# Editing a minibinder against RNA polymerase subunit F

The starting design is a 69-residue minibinder with four strands and a helix. It lies against the helices of its target, DNA-directed RNA polymerase subunit F from the DPANN group, and pairs its third strand with a target loop. All structures and binding effects here are computed, not measured.

Target sequence: MEIIEKKPITLLEAKEILNKREKNEEKELSHMQSITLEFLRKKTSKLDIKKQKEIYEKLNKEVPELKENQIISILNTPPKDVDELDVIFSKERIILDKPKKEKIIKISSAMQ

Starting design: GPMRVYYVEINLRDPEEGPPFTVRAADPSVPAGRVESDEDGLGVTVEAPEDATDEEVFDLALEALARLA

In silico complex, binder last:
């Protein structure tokens, strides 16, 4: 895994970036970007930007230990159980007890 | 042959300013099938042979995205 200092974004935000580029008459999507946009459209077809914002804010409020990049990872790959959540945290310096982890899973389940 | 997990990042920026994708070895603890995104790229982890070319790894990344969609 590579350490990245850049701002994480949600899959909905990534889709918006490529949609905007596709609509720009002076720019074209590369072949790779077109394939990526197709993936994003399928993956986010049932997602609501307002609902995602509500879930983000609830995670941040109820589990203040979470960093922005961790919340975005949870939103992009909602964990079904503690084992999946622990994979998200495997390189993070965060310590959460089991009740906090279960709370994250419950809150993020609304993304599915 | 022996397998490795790779991180493939697809460029979300101006295609003329950088490569269309990059391939790197992923941290050994990271499983295949993870999708991450940042302001510059969308990344996916894929399992491929250690001797796979970047193009072969990228083809596997496309297949993974199709399955994850």
């Amino acid at each position: 895994m590579e350490i990245i200092e850049k701002k994480p974004i949600t899959l909905l935000e990534a889709k918006e970036i490529l949609n905007k580029r596709e609509k720009n008459e002076e720019k074209e999507l590369s072949h790779m970007q077109s394939i990526t946009l197709e993936f994003l459209r399928k993956k986010t077809s049932k997602l609501d930007i307002k609902k995602q914002k509500e879930i983000y804010e609830k995670l941040n409020k109820e589990v203040p230990e979470l960093k922005e990049n961790q919340i975005i990872s949870i939103l992009n790959t909602p964990p079904k159980d503690v084992d999946e959540l622990d994979v998200i945290f495997s390189k993070e310096r965060i310590i959460l007890d089991k009740p906090k982890k279960e709370k994250i899973i419950k809150i993020s389940s609304a993304m599915q | 042959g022996p397998m490795r997990v790779y991180y493939v990042e697809i460029n979300l920026r101006d295609p003329e300013e950088g490569p269309p994708f990059t391939v790197r070895a992923a941290d050994p603890s990271v499983p295949a099938g993870r999708v991450e995104s940042d302001e510059d790229g969308l990344g996916v982890t894929v399992e491929a042979p250690e001797d796979a070319t970047d193009e072969e790894v990228f083809d596997l990344a496309l297949e993974a995205l199709a399955r994850l969609a």

Binder Ile10, Phe21 and Phe58 gather around target Met32, while binder Val35, Leu42, Leu65 and Ala69 meet target Phe39. Below, residues belong to the binder unless marked as the target's. Each variant is made from the working design, the best so far.

## 1. A26P and D38G

Problem: Loop residue Ala26 makes no lasting contact, and Asp38 in strand 3 rests against target Lys6. Is predicted binding increased, decreased or unchanged by A26P with D38G?

Solution: Decreased, sharply. The variant cannot be placed reliably on the target. Glycine may loosen the strand, or proline may strain the loop.

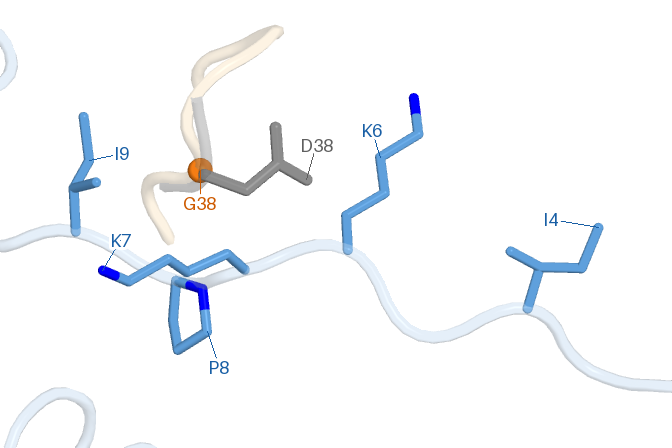
D38G near target Ile4, Lys6, Lys7, Pro8 and Ile9, with the old side chain gray, the new residue orange and the target's residues blue. Only one of the repeated predictions is pictured each time, with dashes for its possible hydrogen bonds; a bond that most other predictions lack is treated as absent in the text.

## 2. R24A and A69S

Problem: Arg24 in strand 2 has no regular partner, and terminal Ala69 touches target Phe39 and Lys42. Briefly: R24A with A69S, and predicted binding?

Solution: Impairs it greatly. No dependable complex emerges. Serine may be too polar beside target Phe39, though losing Arg24 could also matter.

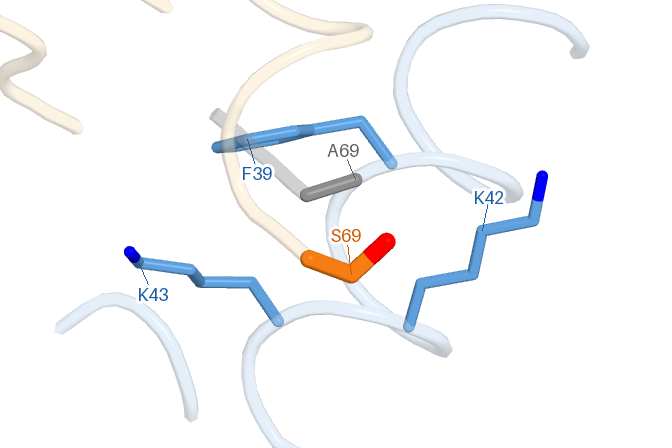
A69S, overlaid on the earlier design's pose, near target Phe39, Lys42 and Lys43.

## 3. R13M and R34E

Problem: Loop residue Arg13 has a backbone hydrogen bond with target Gln33, and Arg34 in strand 3 grazes target Val87 and Ile88. True or false: the R13M, R34E variant is predicted to bind less tightly than the working design.

Solution: True, far less tightly. Its placement is uncertain, so contacts cannot explain the loss.

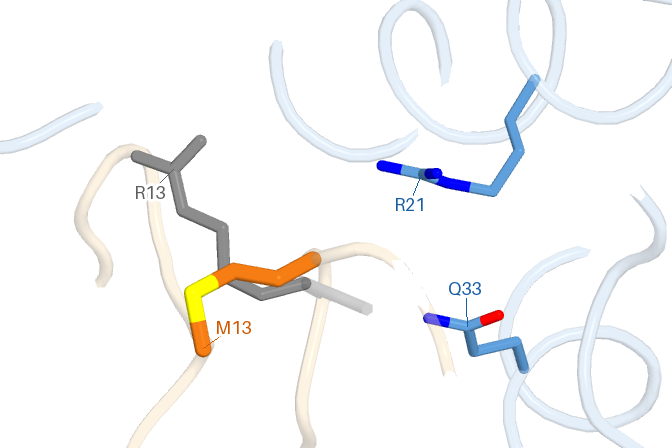
R13M near target Arg21 and Gln33.

## 4. E39W and F58V

Problem: Loop residue Glu39 pairs backbones with target Lys7, and helix residue Phe58 covers target Met32. Does the E39W, F58V variant retain less predicted affinity than the working design?

Solution: Yes, far less. No clear binding mode remains. Valine may be too short to cover the methionine, or tryptophan too bulky for the loop.

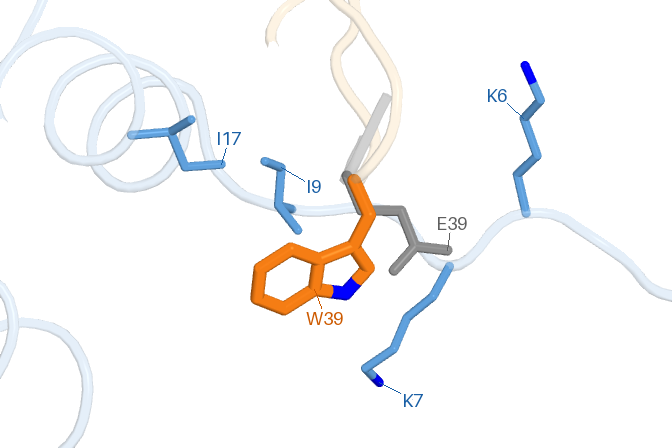
E39W near target Lys6, Lys7, Ile9 and Ile17.

## 5. D14N and D27N

Problem: In the loops, Asp14 brushes target Arg21, while Asp27 touches target Met1 and forms a salt bridge with target Lys91. Classify predicted binding after D14N and D27N as increased, decreased or unchanged.

Solution: Greatly decreased. The model cannot settle on an arrangement. Both edits remove negative charge near basic target residues, plausibly weakening attraction.

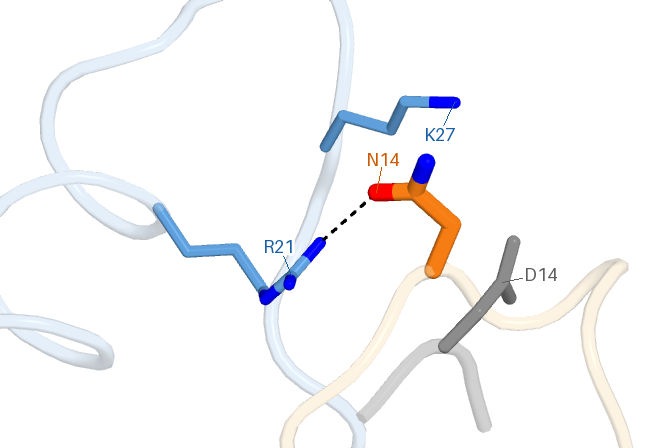
D14N near target Arg21 and Lys27.

## 6. R13P and E39D

Problem: Arg13 and Glu39 have backbone hydrogen bonds with target Gln33 and Lys7, respectively. Briefly: R13P with E39D, and modelled binding?

Solution: Impairs it severely. The complex is poorly defined. Either loop may be distorted, particularly by proline, which restricts the backbone and lacks an amide hydrogen.

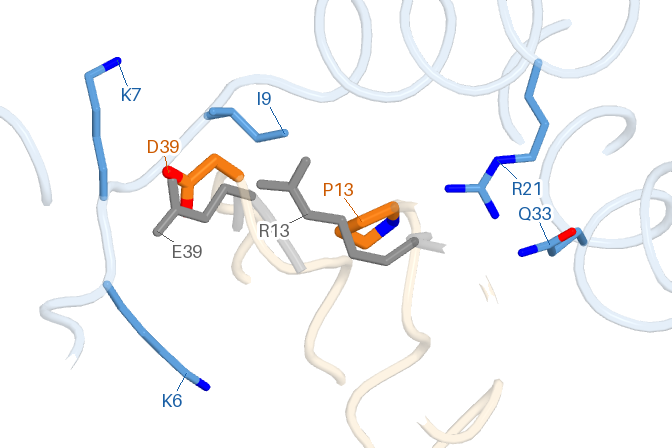
E39D and R13P with target Lys6, Lys7, Ile9, Arg21 and Gln33.

## 7. D14E and A69M

Problem: Asp14 skims target Arg21, and Ala69 sits against target Phe39 and Lys42. True or false: the D14E, A69M variant is expected to bind less tightly than the working design.

Solution: True, much less tightly. Its position is unresolved. Both side chains grow, so crowding is one possibility.

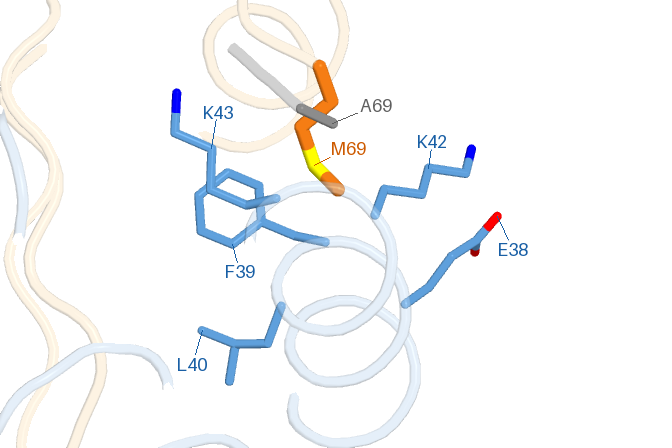
A69M, overlaid on the earlier design's pose, near target Glu38, Phe39, Leu40, Lys42 and Lys43.

## 8. Y7L and L42Q

Problem: Tyr7 in strand 1 has no consistent contact, while Leu42 in strand 4 nestles among target Thr36, Phe39 and Leu40. Does the Y7L, L42Q variant retain less computed affinity than the working design?

Solution: Yes, much less. No trustworthy placement results. Polar glutamine probably suits this largely hydrophobic patch poorly, although its effect is not isolated.

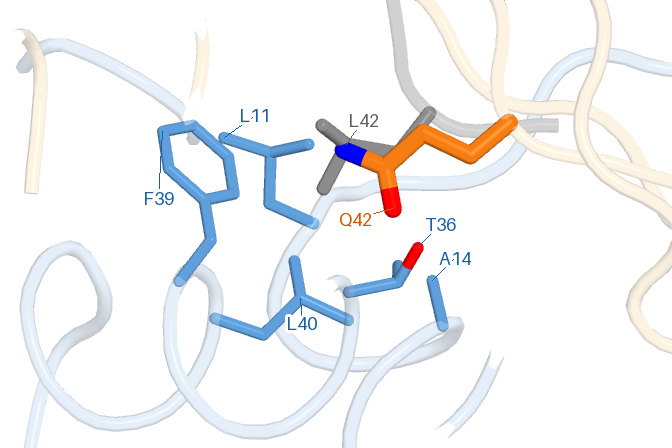
L42Q near target Leu11, Ala14, Thr36, Phe39 and Leu40.

## 9. D40E and L68A

Problem: Loop residue Asp40 forms a salt bridge with target Lys6, and helix residue Leu68 has a backbone hydrogen bond with target Lys43. Do D40E and L68A leave predicted binding increased, decreased or unchanged?

Solution: Decreased, by a wide margin. The binding geometry becomes uncertain. Glutamate's extra length may misplace the charge, or alanine may weaken the helix's packing.

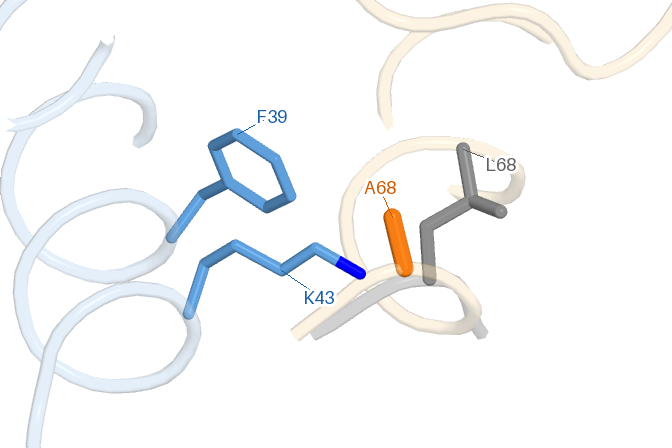
L68A, overlaid on the earlier design's pose, near target Phe39 and Lys43.

## 10. Y7W and R24L

Problem: Neither Tyr7 nor Arg24 consistently reaches the target from its strand. Briefly: Y7W with R24L, and predicted binding?

Solution: Impairs it greatly. The new residues do not engage the target either. Pro20 gains contact with target Met32, but Val35 and Leu42 lose target Phe39, suggesting an indirect shift in how the sheet sits.

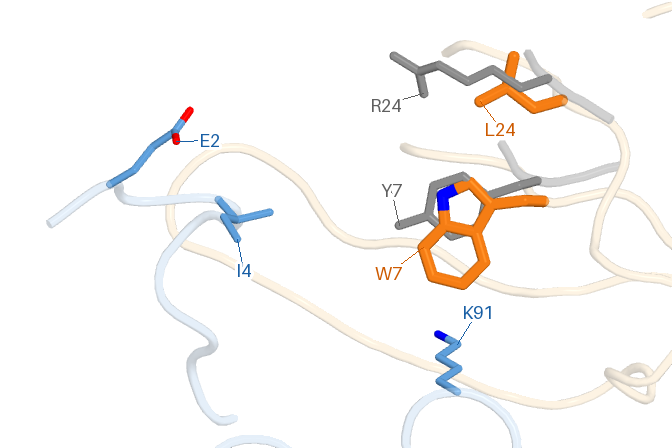
R24L and Y7W with target Glu2, Ile4 and Lys91.

## 11. E16D and S37A

Problem: Loop residue Glu16 has no stable partner. Ser37 in strand 3 bonds to the backbone of target Ile9 through both its backbone and its hydroxyl. True or false: the E16D, S37A variant is predicted to bind less tightly than the working design.

Solution: False; it is predicted to bind more tightly, and becomes the working design. Ala37 keeps the backbone pairing and rests its methyl group against target Ile9. Val35 gains contact with target Leu11 and a backbone hydrogen bond with target Thr77, and Pro20 meets target Met32, while Glu39 loses its bond to target Lys7. Asp16 makes no lasting contact. A small nonpolar residue may seat the strand better, but either edit could contribute.

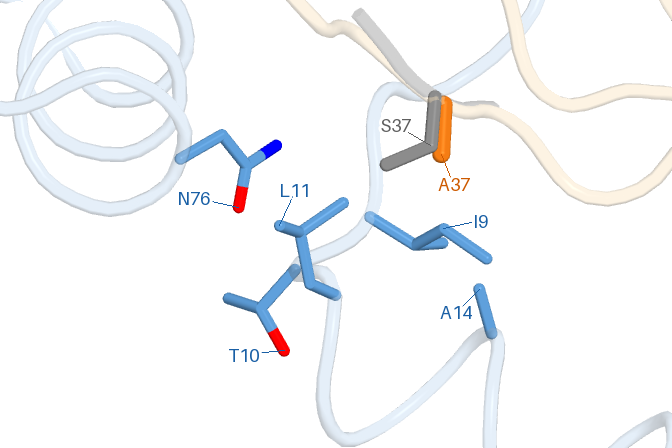
S37A near target Ile9, Thr10, Leu11, Ala14 and Asn76.

## 12. D14M and V30S

Problem: Asp14 now forms a salt bridge with target Lys27, and loop residue Val30 has no regular contact. Does the D14M, V30S variant retain less predicted affinity than the working design?

Solution: Yes, far less. Met14 only grazes target Arg21 and Gln33, and Ser30 skims target Lys91. Asp16 takes over the salt bridge and Leu12 gains a backbone hydrogen bond with target Arg21. However, Val35 loses target Leu11 and Glu36 loses target Ser73, so a looser third strand may outweigh the gains.

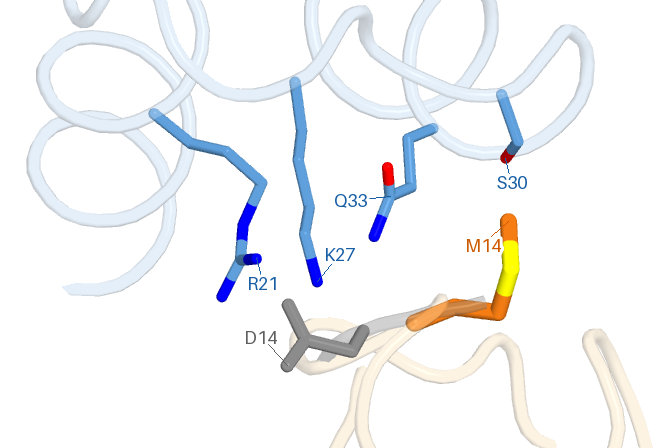
D14M near target Arg21, Lys27, Ser30 and Gln33.

## 13. Y7E and G41S

Problem: Tyr7 in strand 1 and Gly41 in strand 4 make no persistent contact with the target. Classify predicted binding after Y7E and G41S as increased, decreased or unchanged.

Solution: Increased, and both edits join the working design. Neither new residue engages the target, so contacts do not explain the gain. Serine might steady the strand, or glutamate might complement the target's many lysines from a distance.

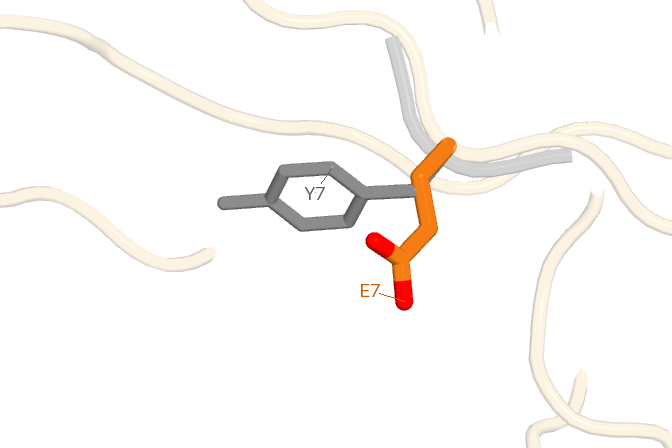
Y7E, with no target residue close enough to be drawn.

## 14. L12I and V35T

Problem: Loop residue Leu12 touches target Leu18, and Val35 in strand 3 touches target Leu11 and Phe39. They also have backbone hydrogen bonds with target Arg21 and Thr77, respectively. Briefly: L12I with V35T, and computed binding?

Solution: Impairs it severely. No reliable fit is found. Threonine brings a hydroxyl into a hydrophobic spot, and isoleucine branches nearer the backbone than leucine; either could be responsible.

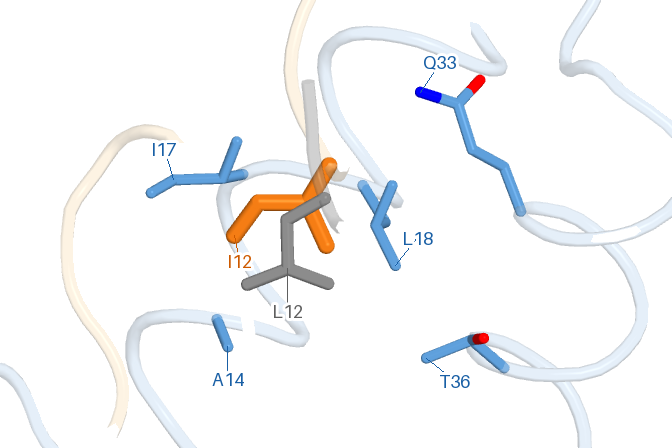
L12I near target Ala14, Ile17, Leu18, Gln33 and Thr36.

## 15. N11Q and L12V

Problem: Asn11 in strand 1 has a backbone hydrogen bond with target Gln33, and Leu12 contacts target Leu18 and Arg21. True or false: the N11Q, L12V variant is modelled as binding less tightly than the working design.

Solution: True, far less tightly. Val12 touches target Ile17 and Leu18, but the backbone hydrogen bonds at binder positions 11, 12 and 13 disappear. The loop has probably shifted.

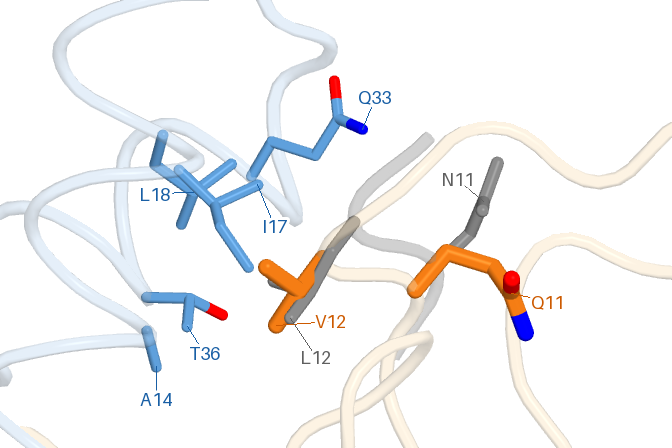
L12V and N11Q near target Ala14, Ile17, Leu18, Gln33 and Thr36.

## 16. D27E and A69R

Problem: Asp27 now lacks a regular partner, and Ala69 rests against target Lys42. Does the D27E, A69R variant retain less predicted affinity than the working design?

Solution: Yes, it retains less. Glu27 brushes target Lys91, while Arg69 touches target Gln112 and approaches target Lys80, where like charges may repel. Ile10 trades target Met32 for target Thr36, Leu62 and Ala66 replace Val35 against target Phe39, and Glu36 loses packing with target Ser73. This rearrangement may also contribute.

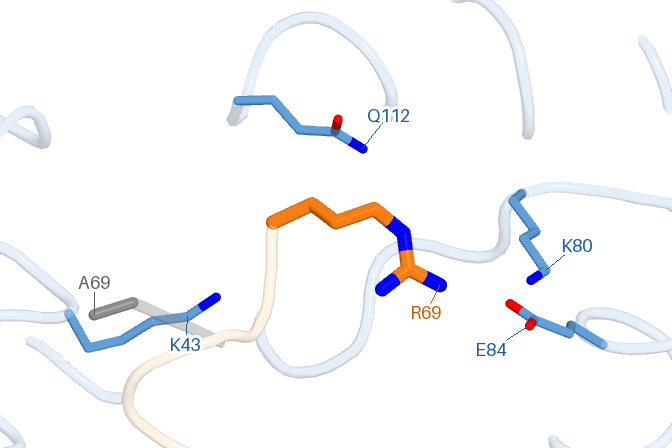
A69R, with the old binder overlaid on the new pose, near target Lys43, Lys80, Glu84 and Gln112.

## 17. E7Y and A37S

Problem: Glu7 has no lasting contact, and Ala37 meets target Ile9 through backbone and side chain. Is predicted binding increased, decreased or unchanged by the reversions E7Y and A37S?

Solution: Decreased. Tyr7 stays unengaged, and Ser37 keeps the backbone pairing but exchanges nonpolar contact for its former hydrogen bond. This fits a preference for alanine, without separating it from the effect at position 7.

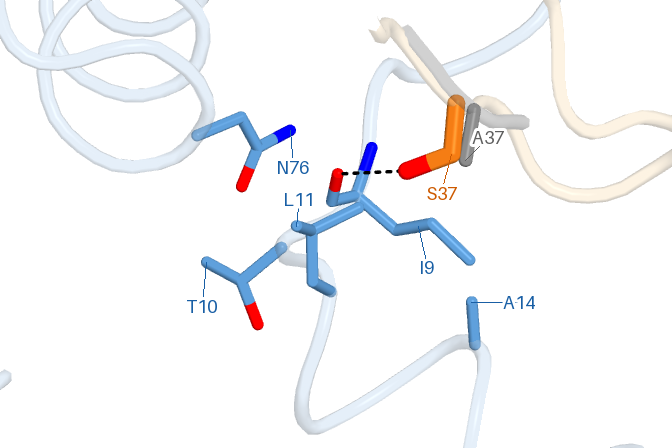
A37S near target Ile9, Thr10, Leu11, Ala14 and Asn76.

## 18. L12V and R34Y

Problem: Leu12 contacts target Leu18 and Arg21, while Arg34 skims target Ser73, Thr77, Val87 and Ile88. Briefly: L12V with R34Y, and predicted binding?

Solution: Impairs it greatly. Tyr34 skims the same residues. Val12 keeps target Leu18 but loses the bond with target Arg21, and Glu36 and Ala37 lose packing with target Ser73 and Ile9, respectively. Together with variants 14 and 15, this suggests that position 12 tolerates branching near the backbone poorly, though it is never edited alone.

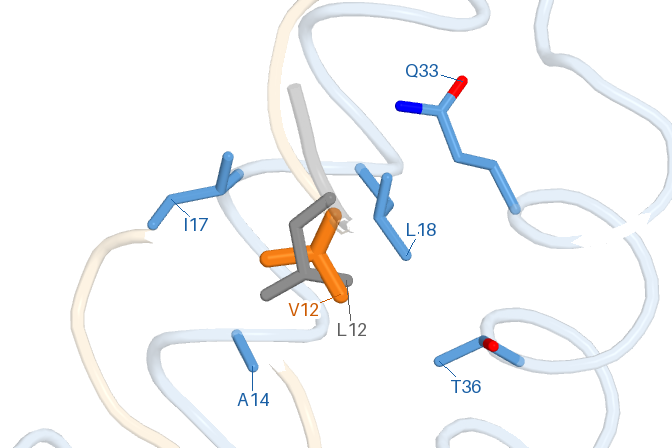
L12V near target Ala14, Ile17, Leu18, Gln33 and Thr36.

## 19. R34F and F58Y

Problem: Arg34 lightly contacts target Ser73, Thr77, Val87 and Ile88, and Phe58 covers target Met32. True or false: the R34F, F58Y variant is predicted to bind less tightly than the working design.

Solution: False; predicted binding is roughly equal, and the working design stays. Phe34 settles against target Thr77, Val87 and Ile88, and Tyr58 still covers target Met32. The added packing may bring little, or the edits may offset each other.

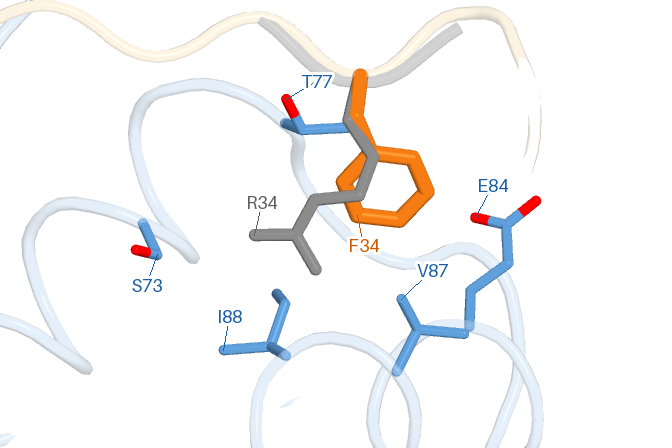
R34F near target Ser73, Thr77, Glu84, Val87 and Ile88.

## What this target wants from a binder

The best design is variant 13, which carries Y7E, E16D, S37A and G41S. It is predicted to bind far better than the start, with a confidently modelled interface.

Final design: GPMRVYEVEINLRDPDEGPPFTVRAADPSVPAGRVEADEDSLGVTVEAPEDATDEEVFDLALEALARLA

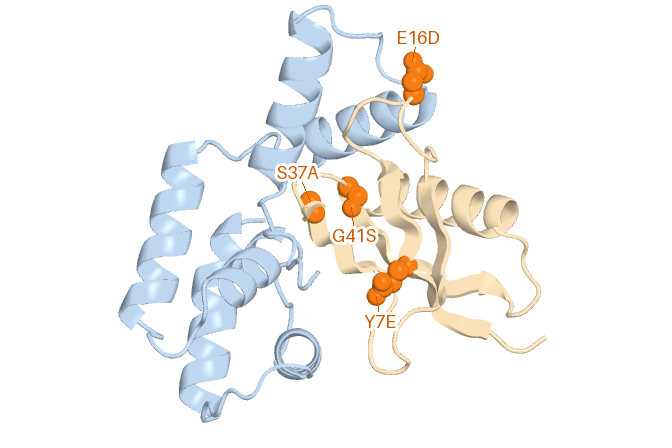
The final complex, with the target pale blue, the binder pale orange and side chains that differ from the start as orange spheres.

The predictions favor hydrophobic cover for the target's helices. Ile10, Pro20, Phe21 and an aromatic residue at 58 surround target Met32, Leu62 meets target Ile35, and Val35, Leu42 and Leu65 meet target Phe39. They also favor a third strand paired with target Ile9, apparently best with a small nonpolar residue at 37, and leucine at 12 in a stretch whose backbone bonds to target Arg21 and Gln33.

Around this core, the favored design places acidic side chains: Asp16 by target Lys27, Asp40 by target Lys6 and Glu36 by target Ser73. Glu7 and Ser41 are favored as a pair despite lacking direct contacts.

Because edits come in pairs, each warning is an inference. The predictions weigh against valine or isoleucine at 12, polar residues at 35 or 42, valine at 58, and replacing Arg13, Asp14 or the small Ala69.